# Side-chain substitutions in an antibody Fv against dephospho-CoA kinase

The target was a bacterial dephospho-CoA kinase.

Target sequence: MTLEEKFRLLSEEVMKNMANPDLDLELCFPNEAEEGCEVKKYPYLRVKYVVEGHDLYEKEIDIDPEYWEKDVKDLANFVSFQIQQFMEEIDSVEYGGE

Starting Fv: VH: EVQLVQSGAEVKKPGASVKVSCKASGYTFTRYPMHWVRQAPGQGLEWIGGISPSKGLAFYRRKFQGRVTMTADTSTSTVYMELSSLRSEDTAVYYCARDKSKGGSSGFYWGQGTLVTVSS VL: DVQVTQSPSSLSASVGDRVTITCRSSQSLVGIKGRNLLSWYLHKPGKAPQLLIYEASSRASGVPDRFSGSGSGTDFTLTISSLQPEDFATYYCQQTLNVPFTFGQGTKVEIK

Here is the predicted structure of the unmutated complex.
């Protein structure tokens, strides 16, 4: 399995974990500047989260090499935790820590 | 009021495992992640990882990867942290902690700490 | 990972002194709506850490006015305007913008 194939499966698993229609993920690989991605040392995910009423928030989640050996499901859990932290930060600002 | 009550002190030999529990009360357990932080003698505070109880999603700091497992039991409102292949440098006080507010902006509520001693 | 580095590692001071501790982050800690996700803790042996400052400059409930926080982005400061006997402890900054959450290495404030 190539690294690209693994990260595509990762994205699918993360979207299953989150099950959120307001969430969008974009894969960025090293040396792929033509896809609107910045050139980085390691692959990363661009996370986009839409809040009711048109606000769009973005975050980049780097996937360091030491995590590449983990199976897709475990890696997806790690990434999903980070995404959940990001959405909770946004929700606390937009809805005021209800 | 939010309370985090941890299991008692443990003494272990190198190579063993330890499982520390943290029972939460005073809030809706599944709405907040639980974090684990440790302090070894003469050292600073070190974040180990965290778990979201509602989905069982966990993140572990890189140095603990492969040796730590965090689980949650929603029926008892209890989080567990298991650390395996113990070394003497794992001797520390282990704290569970919860964000005071969502999004991590207001610091933590802390458990009382659990001393884990790893010695021959 | 985001690193946070404190300075100094230790200091000696007398009751009544003004004490300043700095925390520098390897990345900006500015989060959603411009909030700086940097906290300061006081920690004494045998006790859980005590929150002093959150969001860089907001004093936690019950924390005396002599504690103040300032800074933004990557550079932050904790100031104790007039050191009291109960303030001899180790102080930590913590970033909570990105996991893994990371603490500074600590600043031990000792009695001279």

Every structure and every effect on binding described here came from computational prediction, not from measurement.

## CDR-L1, CDR-H3 and neighbouring loops

The first mutant changed L:arginine 35 to tyrosine (H: and L: mark the antibody's heavy and light chains, target residues have no prefix, and each chain is numbered sequentially). In CDR-L1, the arginine had rested against Val93. The mutant was predicted to bind worse than the starting design, which remained the current lead. It could not be placed reliably on the target, so any explanation is tentative, but a flexible, positive side chain may suit this acidic helix better than a rigid ring.

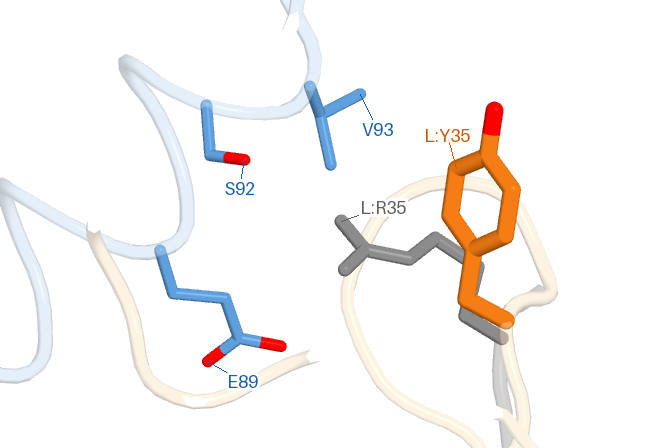
L:arginine 35 to tyrosine, with the old side chain in gray, the new one in orange and the target's Glu89, Ser92 and Val93 in blue. Each close-up shows one of several predicted models, with close polar atoms joined by dashes; some don't hold up in repeat predictions, and the text doesn't count them.

Next came H:glycine 103 to asparagine in CDR-H3, where the glycine had only grazed Glu88 and Glu89. Predicted affinity was about unchanged, and the substitution was not kept. The asparagine settled against Glu89 and H:Leu57 reached Asn17, but these added contacts apparently brought little net benefit.

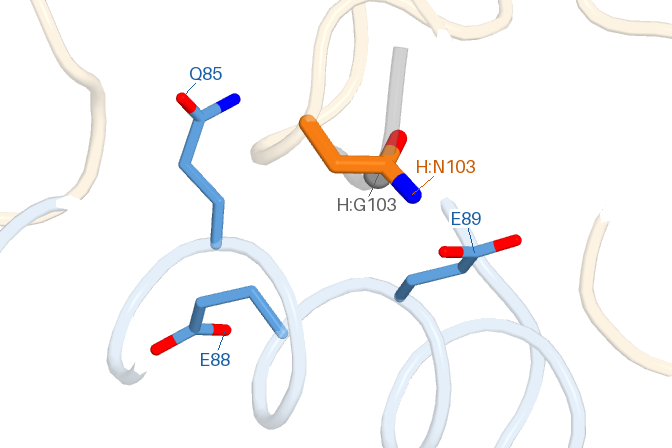
H:glycine 103 to asparagine, beside Gln85, Glu88 and Glu89.

The third mutant combined H:lysine 55 to isoleucine and H:alanine 58 to threonine in CDR-H2 with L:leucine 97 to histidine in CDR-L3. The lysine had brushed Asn17, Met18 and Gln84, the alanine had brushed Asn77, Phe78 and Phe81, and the leucine's backbone had hydrogen-bonded to Lys59. The set was predicted to be tolerated, without displacing the current lead. H:Ile55 packed against Met18 and Gln84, H:Thr58 only skimmed Asn77, and L:His97 kept the backbone bond, although L:Asn98 lost its own bond to Lys59. Gains and losses may have cancelled.

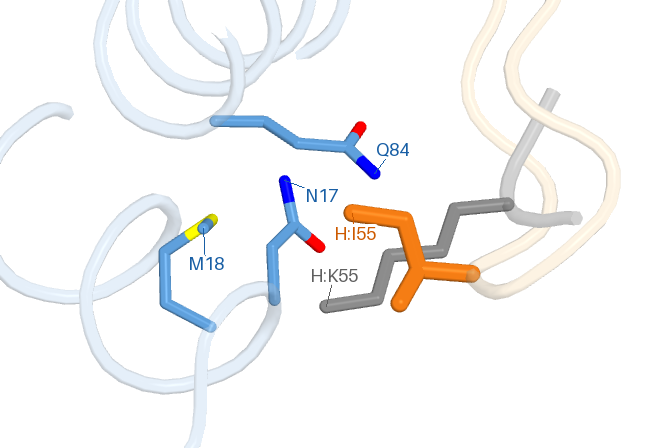
H:lysine 55 to isoleucine, with Asn17, Met18 and Gln84.

## CDR-H2 at Phe78 and Phe81

Changing H:phenylalanine 59 to glutamate replaced a ring that had lain against Phe78, Phe81 and Gln82. Predicted affinity rose, and this mutant became the current lead. The glutamate still touched both target rings and added a hydrogen bond to the backbone of Phe78, while H:His35 replaced H:Pro33 against Phe81. Glutamate has a short hydrocarbon stem beneath its charged tip, which may have let it preserve packing while making a polar contact.

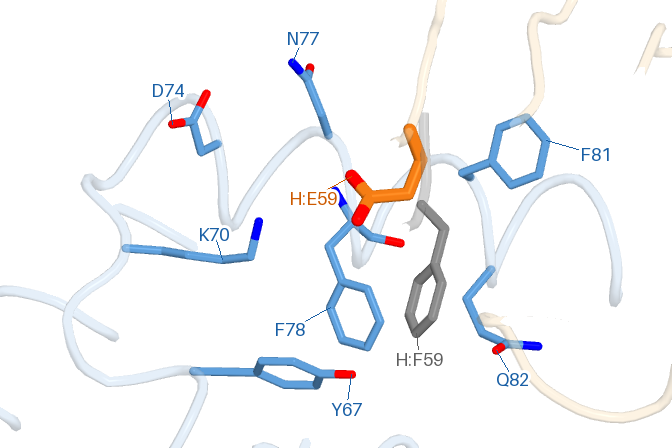
H:phenylalanine 59 to glutamate, among target residues including Lys70, Phe78, Phe81 and Gln82.

In the same loop, H:leucine 57 to phenylalanine enlarged a side chain seated on Asn77, Ser80 and Phe81. The mutant was expected to be a far weaker binder and was dropped. The ring kept Ser80 and Phe81 but left Asn77 for Asn17 and Met18. Meanwhile H:Glu59 lost its bond to Phe78 and H:His35 left Phe81, suggesting that the extra bulk disturbed the fit of its neighbours.

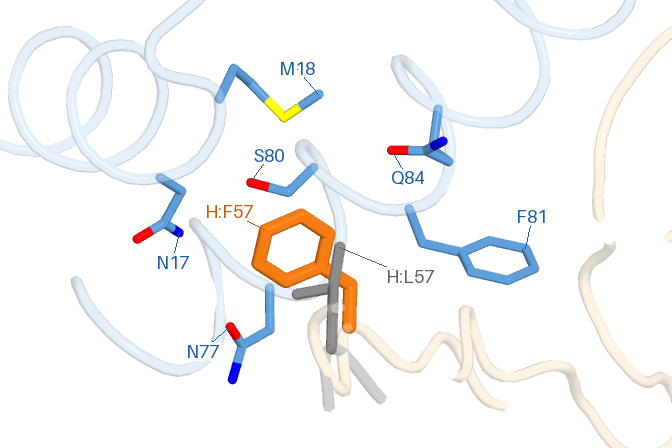
H:leucine 57 to phenylalanine, near Asn17, Met18, Asn77, Ser80 and Phe81.

## The light-chain loops and their heavy-chain partners

The substitution of L:isoleucine 32 to lysine altered a CDR-L1 residue nestled among Tyr57, Phe86, Glu89, Ile90 and Val93, with its backbone hydrogen-bonded to Glu89. It was predicted to be severely damaging, and the current lead stood. No dependable binding geometry emerged. Despite the nearby glutamate, this patch is mostly hydrophobic, and burying a charge there would probably be costly.

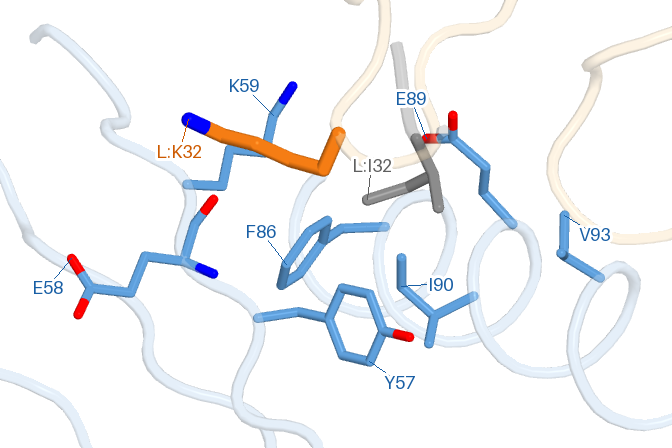
L:isoleucine 32 to lysine, with Tyr57, Phe86, Glu89, Ile90 and Val93.

Another mutant joined H:leucine 57 to asparagine, H:glycine 103 to tyrosine and L:leucine 97 to histidine. In the current lead, H:Leu57 touched Asn77, Ser80 and Phe81, while the backbones of H:Gly103 and L:Leu97 bonded to Gln85 and Gln82, respectively. Predicted affinity fell steeply, and none was kept. The modelled complex was too uncertain to read contacts from. Since the histidine had appeared in a tolerated set, the heavy-chain substitutions were the likelier causes, though neither was tested alone.

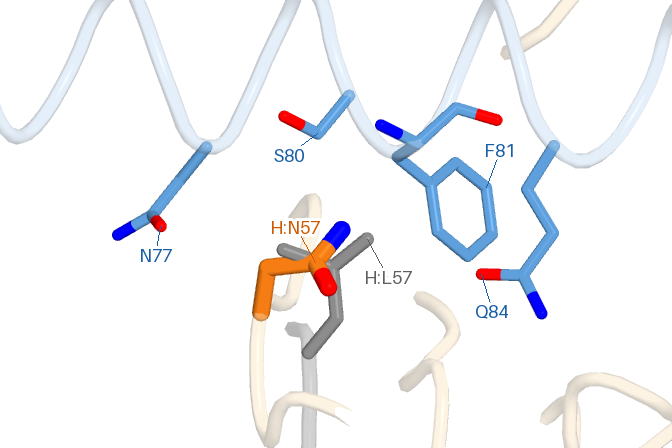
H:leucine 57 to asparagine, beside Asn77, Ser80, Phe81 and Gln84.

Back in CDR-L1, L:isoleucine 32 to phenylalanine put a ring where the branched side chain had met Tyr57, Phe86, Glu89, Ile90 and Val93. This mutant was predicted to bind far worse and was set aside. It had no trustworthy placement on the target. Hydrophobicity alone seemed insufficient here, perhaps because the ring was too large or too flat for the space.

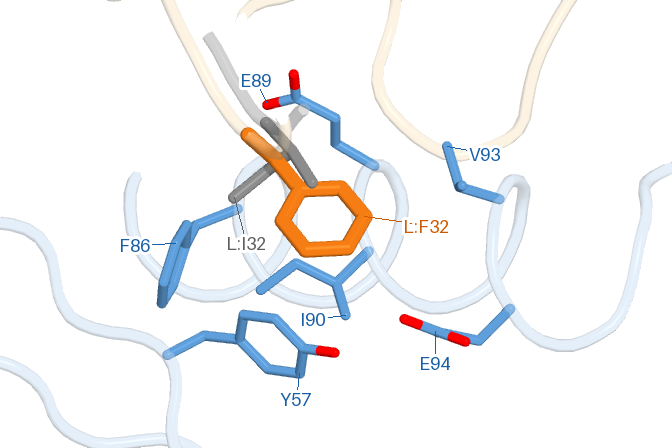
L:isoleucine 32 to phenylalanine, shown with Tyr57, Phe86, Glu89, Ile90 and Val93.

The following mutant carried H:serine 54 to glycine, L:leucine 97 to aspartate and L:phenylalanine 101 to asparagine. The serine had made no lasting target contact, the leucine's backbone had bonded to Gln82, and the phenylalanine, also in CDR-L3, had leaned on Gln85. The combination was expected to be a weaker binder, leaving the current lead in place. L:Asp97 formed a salt bridge and a backbone bond with Lys59, but L:Asn101 hardly reached Gln85, H:Gly54 stayed clear of the target, and H:Leu57 lost Ser80 and Phe81. The lost packing may have outweighed the new charge pair.

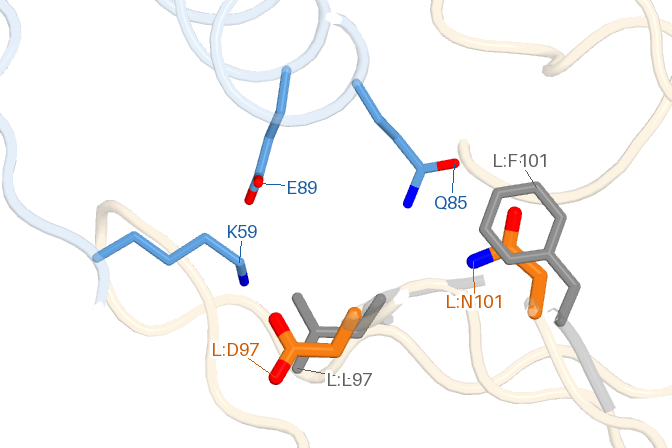
L:leucine 97 to aspartate and L:phenylalanine 101 to asparagine, with Lys59, Gln85 and Glu89.

## CDR-H2 from Met18 to Phe78

On its own, H:lysine 55 to leucine changed a residue that made only glancing contact with Asn17 and Met18. The substitution was predicted to be advantageous and joined H:Glu59 in the current lead. The leucine packed against Met18, Ser80 and Gln84, H:Ser54 gained a hydrogen bond to Gln84, and H:Pro33 returned to Phe81. A compact nonpolar side chain probably matched the methionine better than a mobile, charged one.

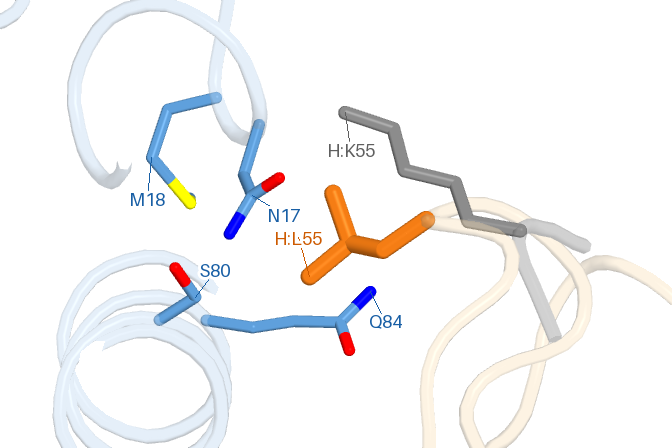
H:lysine 55 to leucine, next to Asn17, Met18, Ser80 and Gln84.

H:alanine 58 to threonine was then tried singly, at a position whose backbone now hydrogen-bonded to Asn77. Predicted affinity fell, so alanine stayed. The threonine lost that bond, H:Leu57 also left Asn77, and the newly gained contacts of H:Ser54 and H:Pro33 disappeared. Threonine branches close to the backbone and may have nudged the loop out of position.

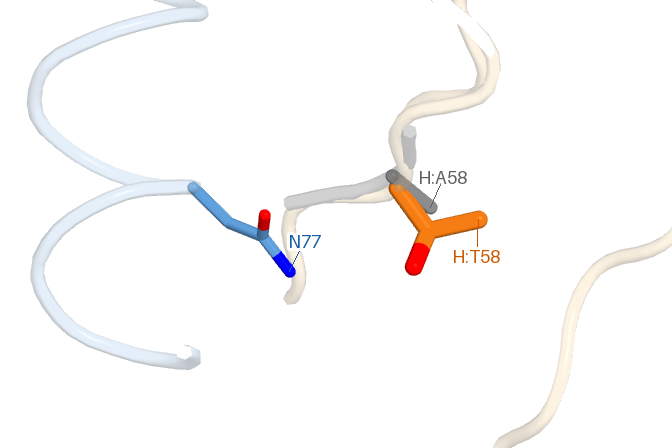
H:alanine 58 to threonine, beside Asn77.

H:glutamate 59 to phenylalanine restored the starting residue where the glutamate had touched Phe78 and Phe81 and bonded to the Phe78 backbone. The mutant was predicted to bind about as well as the current lead, which was retained. The ring lay against Tyr67 and Phe78, and H:Asp99 gained a bond to Gln85. Glutamate's earlier advantage thus seemed to depend on the surrounding sequence, which now included H:Leu55.

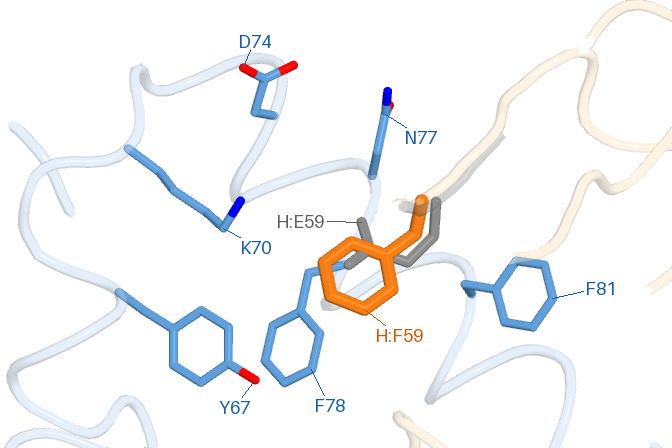
H:glutamate 59 to phenylalanine, near Tyr67, Phe78 and Phe81.

## CDR-H3 and CDR-L3 around Gln85

The next mutant repeated H:glutamate 59 to phenylalanine together with H:aspartate 99 to leucine and L:phenylalanine 101 to asparagine. The glutamate had engaged Phe78 and Phe81, the CDR-H3 aspartate had sat near the similarly charged Glu88, and L:Phe101 had rested on Gln85. This mutant was predicted to bind better and became the current lead, with all three substitutions carried forward.

H:Phe59 now met Tyr67, Lys70 and Phe78, while H:Leu99 packed against Gln85 and L:Asn101 hydrogen-bonded to it. In CDR-H1, H:Thr28 gained bonds to Glu98 and H:Tyr32 reached Glu88. Because the position 59 substitution had been neutral alone, the gain plausibly involved relief of charge repulsion and a better fit around Gln85. The shares of the other two could not be separated, and L:Asn101 had also appeared in a mutant predicted to be weaker.

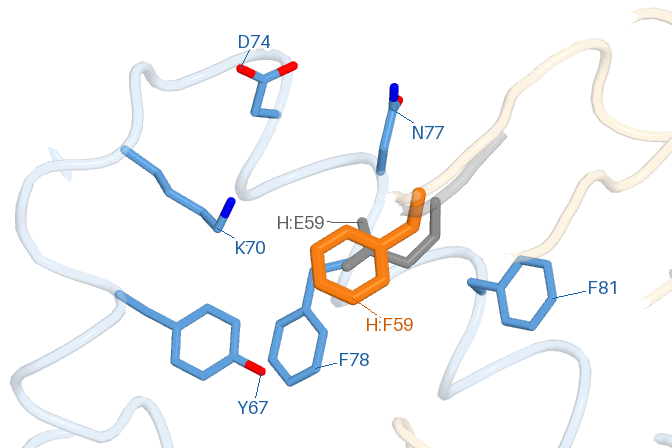
H:glutamate 59 to phenylalanine in the combined mutant, with Tyr67, Lys70, Phe78 and Phe81.

## CDR-L1, CDR-L3 and CDR-H1

L:isoleucine 32 to leucine moved the branch point of a residue that touched Tyr57, Glu89, Ile90 and Val93. It was predicted to be tolerated, with no clear gain, and was not adopted. Leucine kept those contacts and the backbone bond to Glu89, and also reached Phe86. The site apparently accepted another aliphatic side chain of the same size.

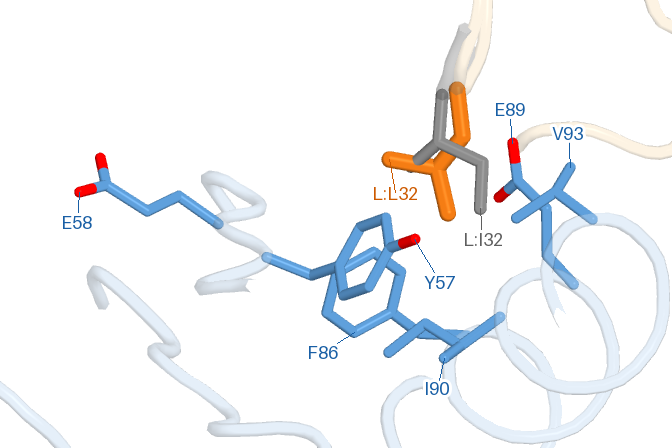
L:isoleucine 32 to leucine, among Tyr57, Phe86, Glu89, Ile90 and Val93.

In CDR-L3, L:proline 100 to phenylalanine replaced a residue that only just reached Tyr67. Predicted affinity fell sharply, and proline was retained. The new ring packed against Tyr67 and Phe78, but H:Phe59 lost Tyr67, and the hydrogen bonds from H:Gln65 to Lys70 and from L:Asn98 to Lys59 broke. The ring may have competed with H:Phe59 for space, and the proline may have been holding the loop in shape.

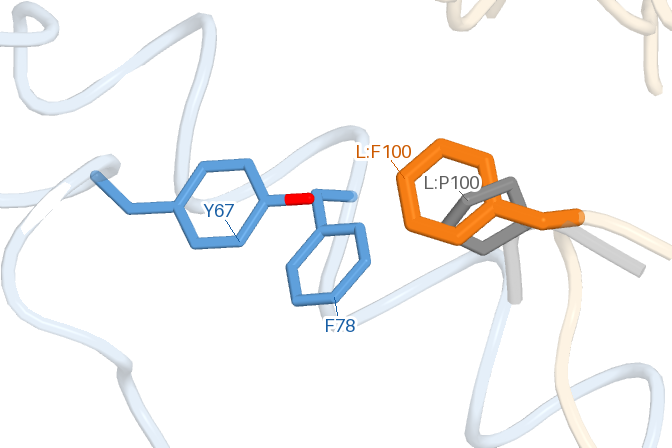
L:proline 100 to phenylalanine, beside Tyr67 and Phe78.

One mutant grouped H:threonine 28 to asparagine, L:isoleucine 32 to valine and L:leucine 97 to threonine. H:Thr28 had hydrogen-bonded to Glu98, L:Ile32 had occupied the patch around Tyr57 and Val93, and the L:Leu97 backbone had bonded to Lys59 and Gln82. Predicted affinity held roughly steady, so the current lead stayed. H:Asn28 made no persistent contact, valine preserved the isoleucine's contacts, and L:Thr97 kept only the Lys59 bond. H:Arg98 and H:Ser101 formed new interactions with Glu98, perhaps compensating for those lost by CDR-H1.

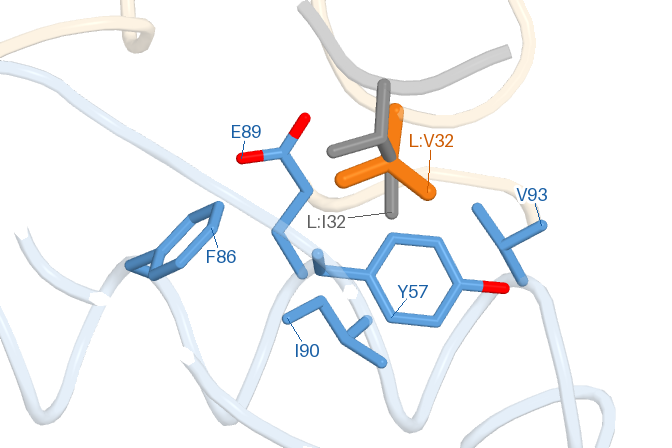
L:isoleucine 32 to valine, with Tyr57, Phe86, Glu89, Ile90 and Val93.

L:isoleucine 32 to valine was also combined with H:proline 33 to isoleucine and H:leucine 55 to asparagine. L:Ile32 had filled its usual patch, the proline had touched Phe81, Gln84 and Glu88, and the leucine had touched Met18, Ser80 and Gln84. The result was expected to be a comparable binder and was not taken forward. Valine traded Ile90 for Phe86, and H:Ile33 packed against Phe81, Gln84 and Gln85 with a backbone bond to Glu88. H:Asn55 merely grazed Asn17, and H:Ser52 and H:Ser54 lost their bonds to Gln84. New packing around Phe81 may have offset the looser CDR-H2.

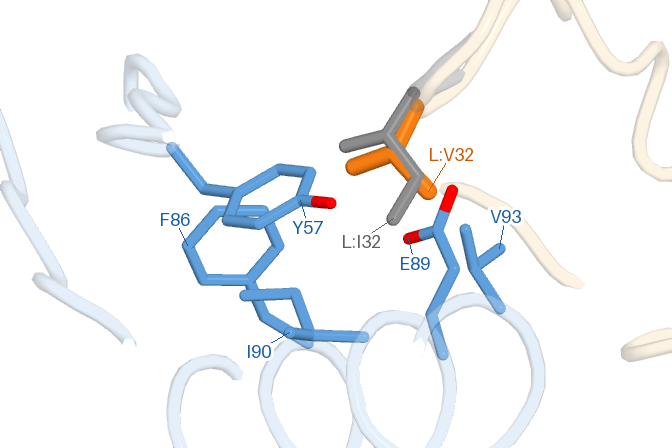
L:isoleucine 32 to valine in this combination, near Tyr57, Phe86, Glu89, Ile90 and Val93.

## The interface as a whole

The best design overall differed from the start by H:lysine 55 to leucine, H:aspartate 99 to leucine and L:phenylalanine 101 to asparagine, with H:Phe59 back in place. It was predicted to bind far better than the starting Fv, and its interface was modelled with confidence.

Final Fv: VH: EVQLVQSGAEVKKPGASVKVSCKASGYTFTRYPMHWVRQAPGQGLEWIGGISPSLGLAFYRRKFQGRVTMTADTSTSTVYMELSSLRSEDTAVYYCARLKSKGGSSGFYWGQGTLVTVSS VL: DVQVTQSPSSLSASVGDRVTITCRSSQSLVGIKGRNLLSWYLHKPGKAPQLLIYEASSRASGVPDRFSGSGSGTDFTLTISSLQPEDFATYYCQQTLNVPNTFGQGTKVEIK

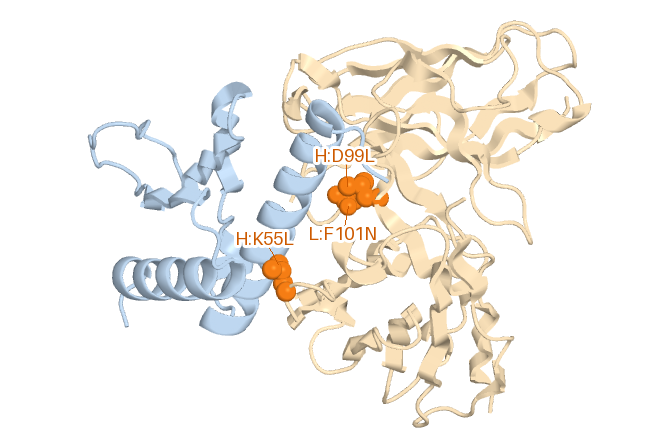
The whole final complex, with the target in pale blue, the binder in pale orange and side chains that differ from the start as orange spheres.

The predictions favored a binder that covered the target's helical face from Asn77 to Val93. At one end, L:32 needed a modest aliphatic side chain: isoleucine, leucine or, in the combinations tested, valine. In the middle, L:Val99 lay across Phe78, Phe81, Gln82 and Gln85, and nonpolar H:Leu99 with polar L:Asn101 was favored around Gln85. In CDR-H2, the preferences were leucine over lysine at H:55, leucine at H:57 and a small alanine at H:58, while H:59 accepted phenylalanine or glutamate.

The predictions disfavored lysine or phenylalanine at L:32, threonine at H:58, and the aromatic replacements tried for H:Leu57, L:Arg35 and L:Pro100. A negative charge at H:99, close to Glu88, was probably also best avoided. In these models, a side chain's new contacts were worth little when they came at the expense of its neighbours' fit.